Target, a dioxygenase from Pseudomonadota (possibly a single domain): MADLVLVLPSGRELELPYLGEPPHGDSFHSLTIDGAPLPGYLWGSHFVSTADSRYLAGDWMAEKFERKTIVIDISARRYLVLPKRVPGIRFHGLTLLGDGQRQIEGFEIEDSQGWMAF

Starting nanobody, numbered sequentially along the chain: QVQLQESGGGLVQAGGSLRLSCAASGNSVSDLFVGWYRQAPGKERELVASISVDGKINYADSVKGRFTISRDNAKNTVYLQMNSLKPEDTAVYYCAANLANEVILKIGGKLYFNYWGQGTQVTVSS

Predicted structure:
């Protein structure tokens, strides 16, 4: 399997070095932003971004193979890990929606949330 | 959902010019990352030019200074102006795009777009 590069809507590129691939699973990768490594691993190849390329979301996993959804604030180098994986993610403005979710059911990004720095 | 239709191809003599158009429907081109690809017979598709949502432009080395990509939001169209055409520019030209809230994967230096047009033939005779 190969390293990924994510090309954001702004044209910014994020390098995701290949780390491994479990049987019958997607590959997983690391991410470093401005020299700072994101904890955990980005899983698979399905990622979405806000139109301004500030926020990136996708599948994430910690040391144990429990897949969750992460939201990364690229400009502030901070992240949120949602309690459960949200399938079929997309952004509508600053709201992260999953399959079949209406806007009021989505996850709205706010500064007051429990962001973790990296 | 995003549909792309190329036009403007044809037969042209070396040194001539053509303007290709990529008309989008299902989404505004202002919210698309758009690329032009070409594929000559027996060769892999290669990226020729791209324009990001924020207007960042990239060209393949083989076309720099001769080709210009541009976006017209009022006409919902992306253009590829091709000047000083050479026989080696002969190919089927494809428009490709991704939505603003989608990232594009790049693997081994190649971009992988989600939406593709059907292509338009450009033939440059000597």
């Amino acid at each position: 399997m190969a390293d990924l590069v994510l090309v954001l809507p702004s044209g910014r590129e994020l390098e995701l070095p290949y780390l491994g691939e479990p049987p019958h699973g997607d590959s997983f990768h690391s991410l470093t932003i401005d020299g700072a490594p994101l904890p955990g691993y980005l899983w698979g190849s399905h990622f979405v971004s806000t139109a301004d390329s500030r926020y990136l979301a996708g599948d994430w996993m910690a040391e144990k193979f429990e897949r969750k959804t992460i939201v990364i604030d690229i400009s502030a180098r901070r992240y949120l890990v949602l309690p459960k994986r949200v399938p079929g993610i997309r952004f509508h403005g600053l709201t992260l929606l999953g399959d079949g979710q209406r806007q009021i059911e989505g996850f709205e990004i706010e500064d007051s949330q429990g962001w973790m720095a990296f | 959902q995003v549909q792309l239709q190329e036009s403007g191809g044809g037969l042209v003599q070396a040194g001539g010019s053509l303007r290709l158009s990529c008309a989008a429907s299902g989404n505004s081109v202002s919210d698309l990352f758009v690329g032009w690809y070409r594929q000559a017979p027996g060769k892999e598709r290669e990226l020729v030019a791209s324009i990001s949502v924020d207007g960042k432009i990239n060209y393949a080395d083989s076309v720099k200074g001769r080709f210009t990509i541009s976006r017209d939001n009022a006409k919902n169209t992306v253009y590829l102006q091709m000047n000083s055409l050479k026989p080696e520019d002969t190919a089927v030209y494809y428009c490709a795009a991704n939505l603003a809230n989608e990232v594009i994967l790049k693997i081994g230096g190649k971009l992988y777009f989600n939406y593709w047009g059907q292509g338009t033939q450009v033939t440059v005779s000597s």

All structures and outcomes here were computed rather than measured, and may not reflect real binding.

## Trial 1: I104A/L111I

Once I104A/L111I was made, the predicted interaction with the target was undermined. In the binder's CDR3, I104 had shared a backbone hydrogen bond with target V7, which L111 only grazed. The variant could not be placed reliably, leaving neither mutation's role clear, and the starting sequence remained the working design.

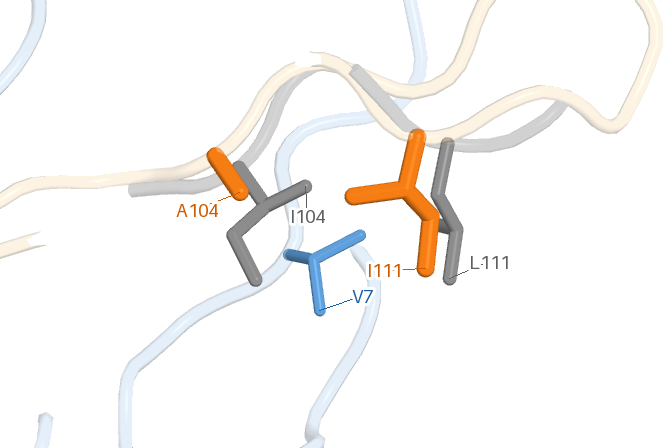
I104A/L111I near target V7, with old side chains gray, new ones orange and target residues blue. The close-ups each come from a single predicted structure, whose polar contacts are dashed; the text counts only contacts that most of the models share.

## Trial 2: D54V/I104T

Where D54V/I104T was made, the modelled affinity climbed. In the binder's CDR2, V54 lay against target S10 as the aspartate had, while T104 kept the backbone bond to target V7. Binder V103 also gained contact with target S49. Valine may spare the cost of partly burying a charge, and threonine keeps a strand-friendly branched shape with a polar tip, but their contributions could not be separated. Both entered the working design.

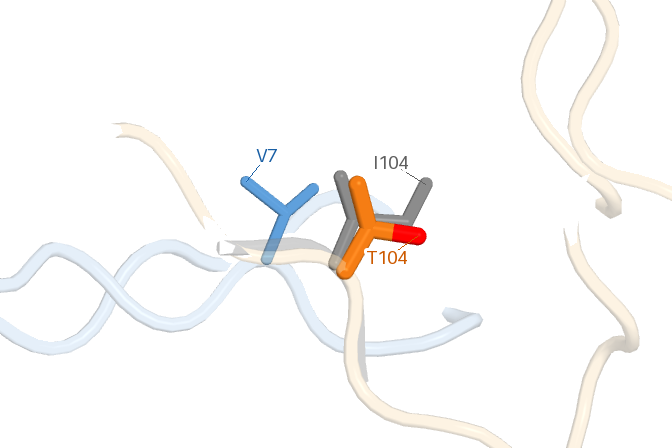
I104T beside target V7.

## Trial 3: V53H/G108L

Variant V53H/G108L had lower predicted affinity than the working design and was dropped. Binder V53 by now only brushed target P9, whereas histidine rested against it and hydrogen-bonded to its backbone. CDR3 position 108 made no lasting target contact as glycine or leucine. The contacts did not explain the decline, though losing a flexible glycine may have strained the loop.

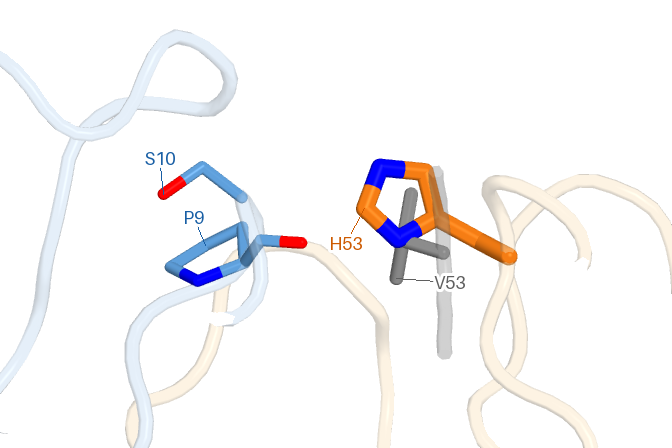
V53H with target P9 and S10.

## Trial 4: V53T/T104I

Introducing V53T/T104I into the binder greatly decreased its predicted affinity. T53 added a hydrogen bond to the backbone of target P9, and the restored I104 kept the backbone bond to target V7. These contacts gave no evident reason for such a drop, and the working design stood.

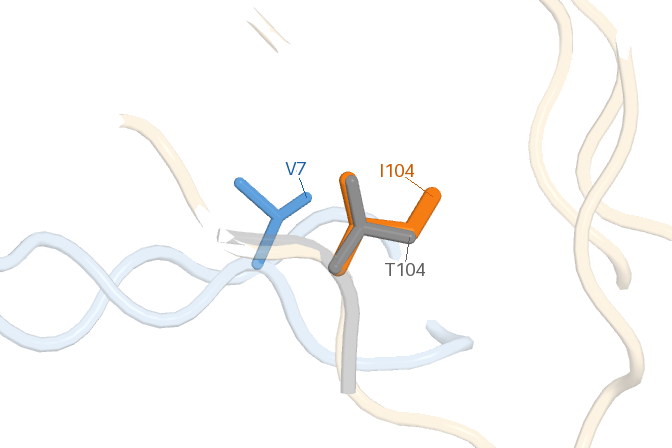
T104I next to target V7.

## Trial 5: V53T/I107V

According to the prediction, V53T/I107V made the binder worse at holding the target. T53 hydrogen-bonded to the backbone of target P9, including through its own main chain. In CDR3, I107 had nestled against target L4, but the shorter valine only skimmed target A2, D3 and L4. The lost hydrophobic contact may have outweighed the added bonding. Neither mutation was kept.

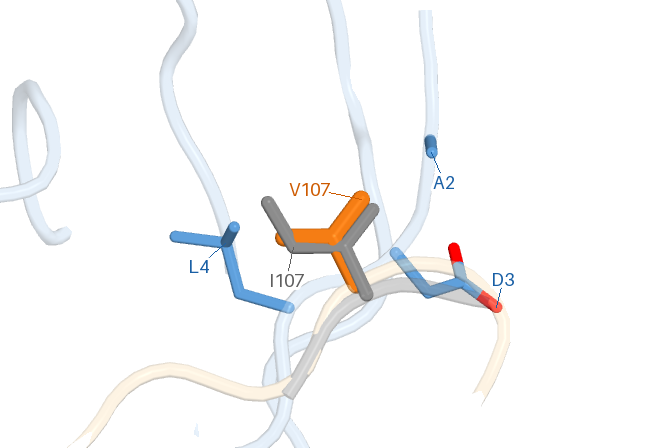
I107V with target A2, D3 and L4.

## Trial 6: V103T/L111R

Once V103T/L111R was made, the modelled interaction was severely undermined, and the pair was discarded. Binder V103 had sat among target L6, L8, F47, V48 and S49, with a backbone bond to F47, while L111 lightly touched target V7. No dependable bound structure emerged. Threonine matches valine in size but would bring a hydroxyl into largely hydrophobic surroundings, and the new charge at 111 may also have mattered.

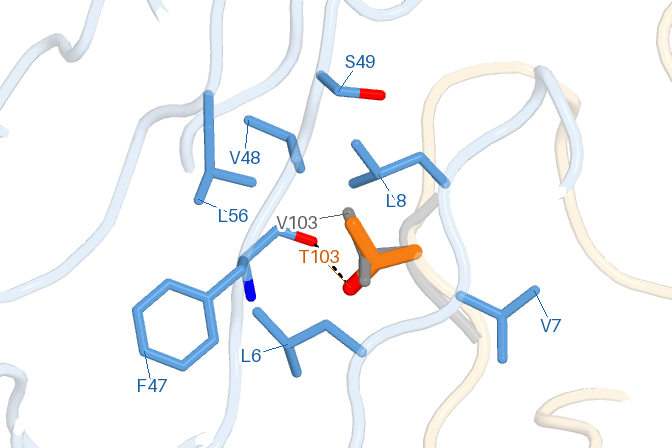
V103T among target L6, V7, L8, F47, V48, S49 and L56.

## Trial 7: V103F/T104I

Where V103F/T104I was made, the predicted affinity fell sharply. The model could not settle on a binding position, so neither V103's hydrophobic contacts nor T104's bond to target V7 had a trustworthy counterpart. An aromatic ring may be too large for the space valine filled, although T104I had already appeared in an unfavorable pair. The working design was unchanged.

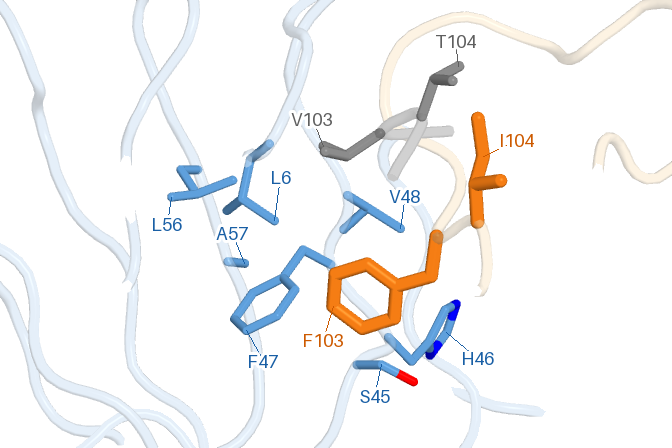
V103F/T104I laid onto the earlier design's pose, with target L6, S45, H46, F47, V48, L56 and A57.

## Trial 8: V103L/L105R

Variant V103L/L105R had far lower computed affinity than the working design and was set aside. Binder L105 had leaned on target S45, near V103's hydrophobic site, but the variant's placement was uncertain. Leucine at 103 preserves hydrophobicity while adding length and moving the branch point, which might spoil the fit. The long, charged arginine at 105 was another possible cause.

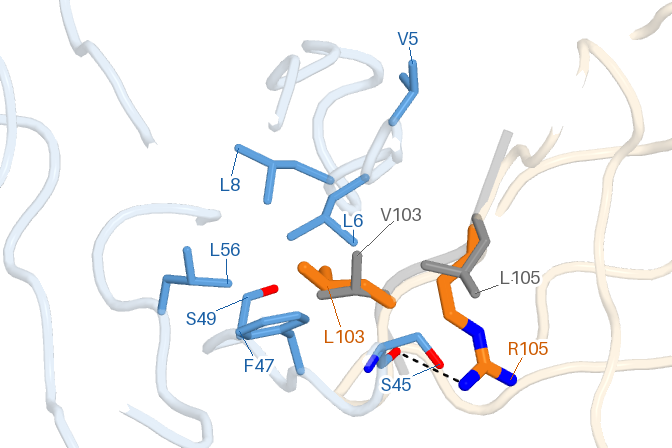
V103L/L105R with target V5, L6, L8, S45, F47, S49 and L56.

## Trial 9: V103L/T104V

Introducing V103L/T104V into the binder markedly decreased its expected affinity. Again there was no reliable complex to compare with V103's fit near target L6 and L8 or T104's bond to target V7. Valine at 104 retains threonine's shape without its hydroxyl. A second large loss involving V103L cast suspicion on the leucine without isolating it, and neither mutation was retained.

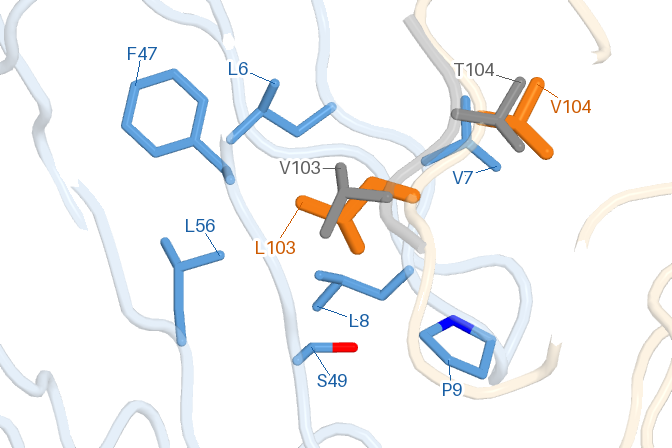
V103L/T104V with target L6, V7, L8, P9, F47, S49 and L56.

## Trial 10: V103L/L105I

According to the prediction, V103L/L105I made the binder much worse at holding the target. Even with a conservative replacement for L105, which had contacted target S45, the binding arrangement was unresolved. V103L had now fared badly with three different partners, suggesting that this part of the target needs a compact side chain. The working design kept V103 and L105.

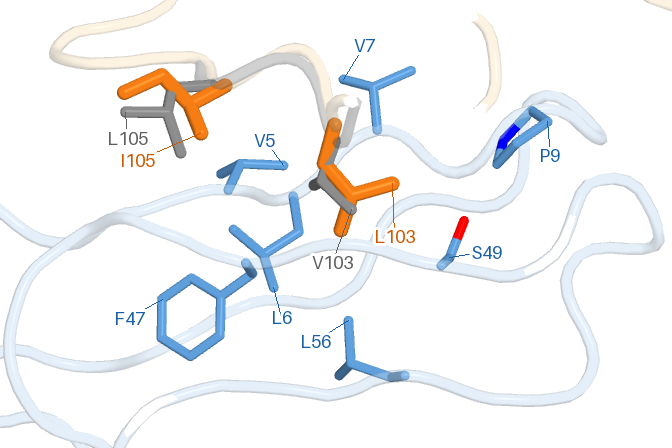
V103L/L105I with target V5, L6, V7, P9, F47, S49 and L56.

## Trial 11: T104I/Y112H

Once T104I/Y112H was made, the predicted interaction was weakened, and the variant was dropped. Binder position 104 retained its backbone bond to target V7, and CDR3 position 112 had no consistent target contact before or after. The contacts offered no explanation. Every return to I104 had accompanied a decline, hinting that threonine was preferable, though a second mutation was always present.

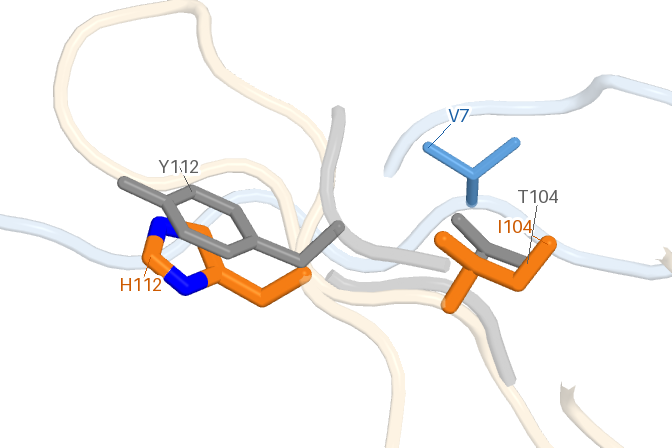
T104I/Y112H near target V7.

## Trial 12: L105S/K106H

Where L105S/K106H was made, the modelled affinity dropped steeply. Binder K106 had formed a backbone bond with target V5, lain against target V5 and V7, and made a salt bridge with target E13. The variant had no convincing placement. Histidine, shorter and mostly uncharged, would probably not sustain that bridge, and serine would offer target S45 less surface than L105 had. Both were rejected.

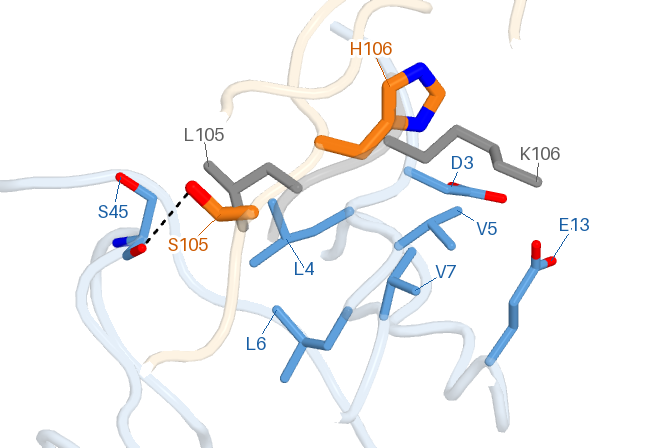
L105S/K106H with target D3, L4, V5, L6, V7, E13 and S45.

## Trial 13: F33Q/V103P

Variant F33Q/V103P had lower predicted affinity than the working design and was not kept. In the binder's CDR1, F33 had covered target V7, whereas glutamine contacted target P9 instead. P103 still met target L8, F47, V48 and S49, but lost L6 and the backbone bond to F47. Proline is compact and nonpolar, which may explain why it stayed in place, but it has no backbone NH to donate. Either mutation could have caused the decline.

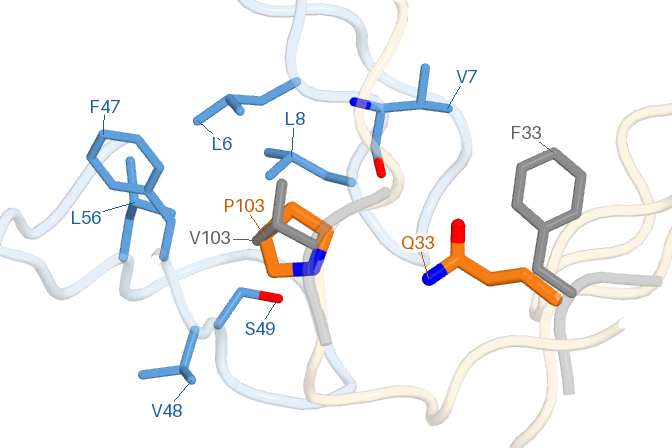
F33Q/V103P with target L6, V7, L8, F47, V48, S49 and L56.

## Trial 14: F33I/V54L

Introducing F33I/V54L into the binder greatly decreased its computed affinity. I33 lost the phenylalanine's contact with target V7 and found no stable substitute, while L54 still lay against target S10. As with glutamine, replacing F33 meant losing V7, suggesting that the ring's reach mattered, although V54L could have contributed. The working design stood.

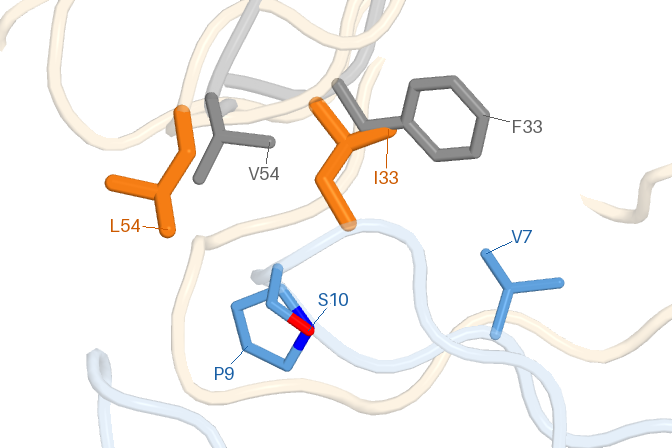
F33I/V54L with target V7, P9 and S10.

## Trial 15: L32Y/V53H

According to the prediction, L32Y/V53H made the binder better at holding the target, and both mutations joined the working design. H53 rested against target P9, which valine had only brushed, while CDR1 position 32 still had no persistent target contact. The gain came despite lost backbone bonds from binder N101 to target S49 and binder V103 to target F47, and lost contact between binder K106 and target V7.

A flat ring can suit a proline surface, but V53H had also appeared in trial 3's decline. G108L may have masked a benefit there, or Y32 may have helped indirectly here.

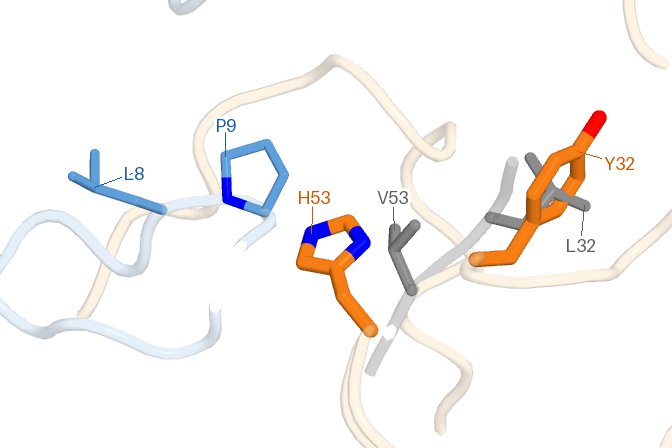
L32Y/V53H with target L8 and P9.

## Trial 16: E102N/G108V

Once E102N/G108V was made, the predicted interaction was badly undermined, and the pair was discarded. In the binder's CDR3, E102 had only grazed target V7 and P9, and G108 had no regular target contact, yet the variant could not be positioned reliably. Such slight contacts did not explain the loss. A disturbed loop shape was plausible, since valine cannot readily adopt many backbone angles open to glycine.

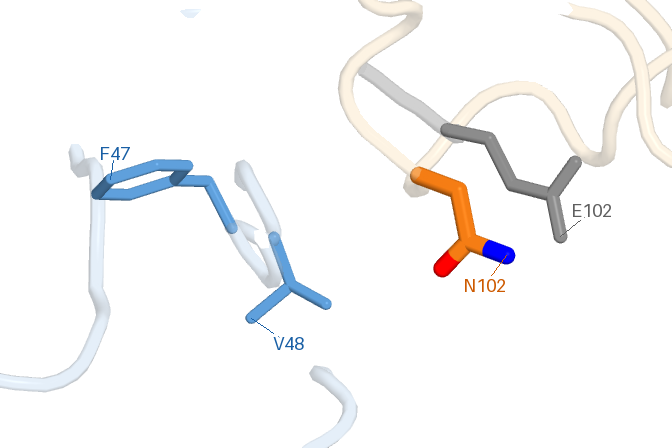
E102N with target F47 and V48.

## Trial 17: L105G/G108D

Where L105G/G108D was made, the expected affinity fell heavily. Binder L105 by now only lightly touched target V5, L6 and S45, and the variant yielded no credible complex. Glycine at 105 may have loosened the segment that pairs with the target's strand, while aspartate at 108 may have restricted the loop. Neither was carried forward.

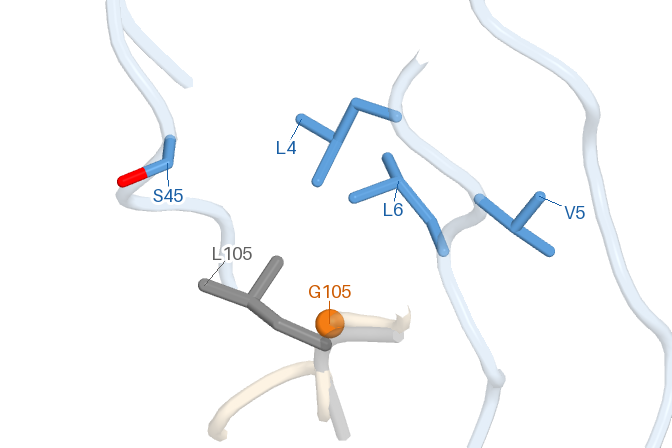
L105G with target L4, V5, L6 and S45.

## The resulting design

The best design came from trial 15 and carried L32Y/V53H/D54V/I104T. It was predicted to bind far better than the starting nanobody, with moderate confidence in the modelled interface.

Final sequence: QVQLQESGGGLVQAGGSLRLSCAASGNSVSDYFVGWYRQAPGKERELVASISHVGKINYADSVKGRFTISRDNAKNTVYLQMNSLKPEDTAVYYCAANLANEVTLKIGGKLYFNYWGQGTQVTVSS

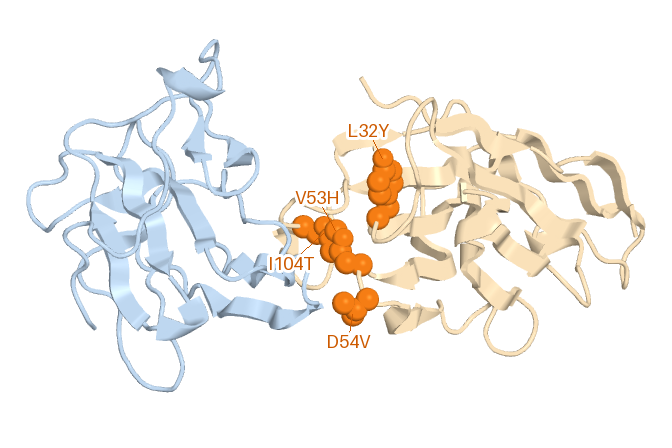
The whole final complex, with the target pale blue, the binder pale orange and side chains that differ from the start as orange spheres.

## What this target wants

The predictions favor a CDR3 that runs along the target's N-terminal strand, with backbone bonds from binder T104 to target V7 and binder K106 to target V5. They favor a compact, nonpolar valine at binder 103 among target L6, L8, F47, V48 and S49, a long, positively charged lysine at 106 reaching target E13, and a full-length isoleucine at 107 against target L4. Binder N101 adds contact with target A51, and threonine appears preferable to isoleucine at 104.

Outside CDR3, the favored arrangement has aromatic binder F33 over target V7, the H53 ring against target P9 (in combination with binder Y32), and small, uncharged binder V54 against target S10 and G11.

The predictions argue against larger or polar side chains at binder 103, loss of the charge at 106 or the ring at 33, and replacement of L105 or G108 despite their sparse contacts. Extra hydrogen bonding to target P9 did not ensure a gain. All mutations were tried in pairs, so each single-position preference remains an inference.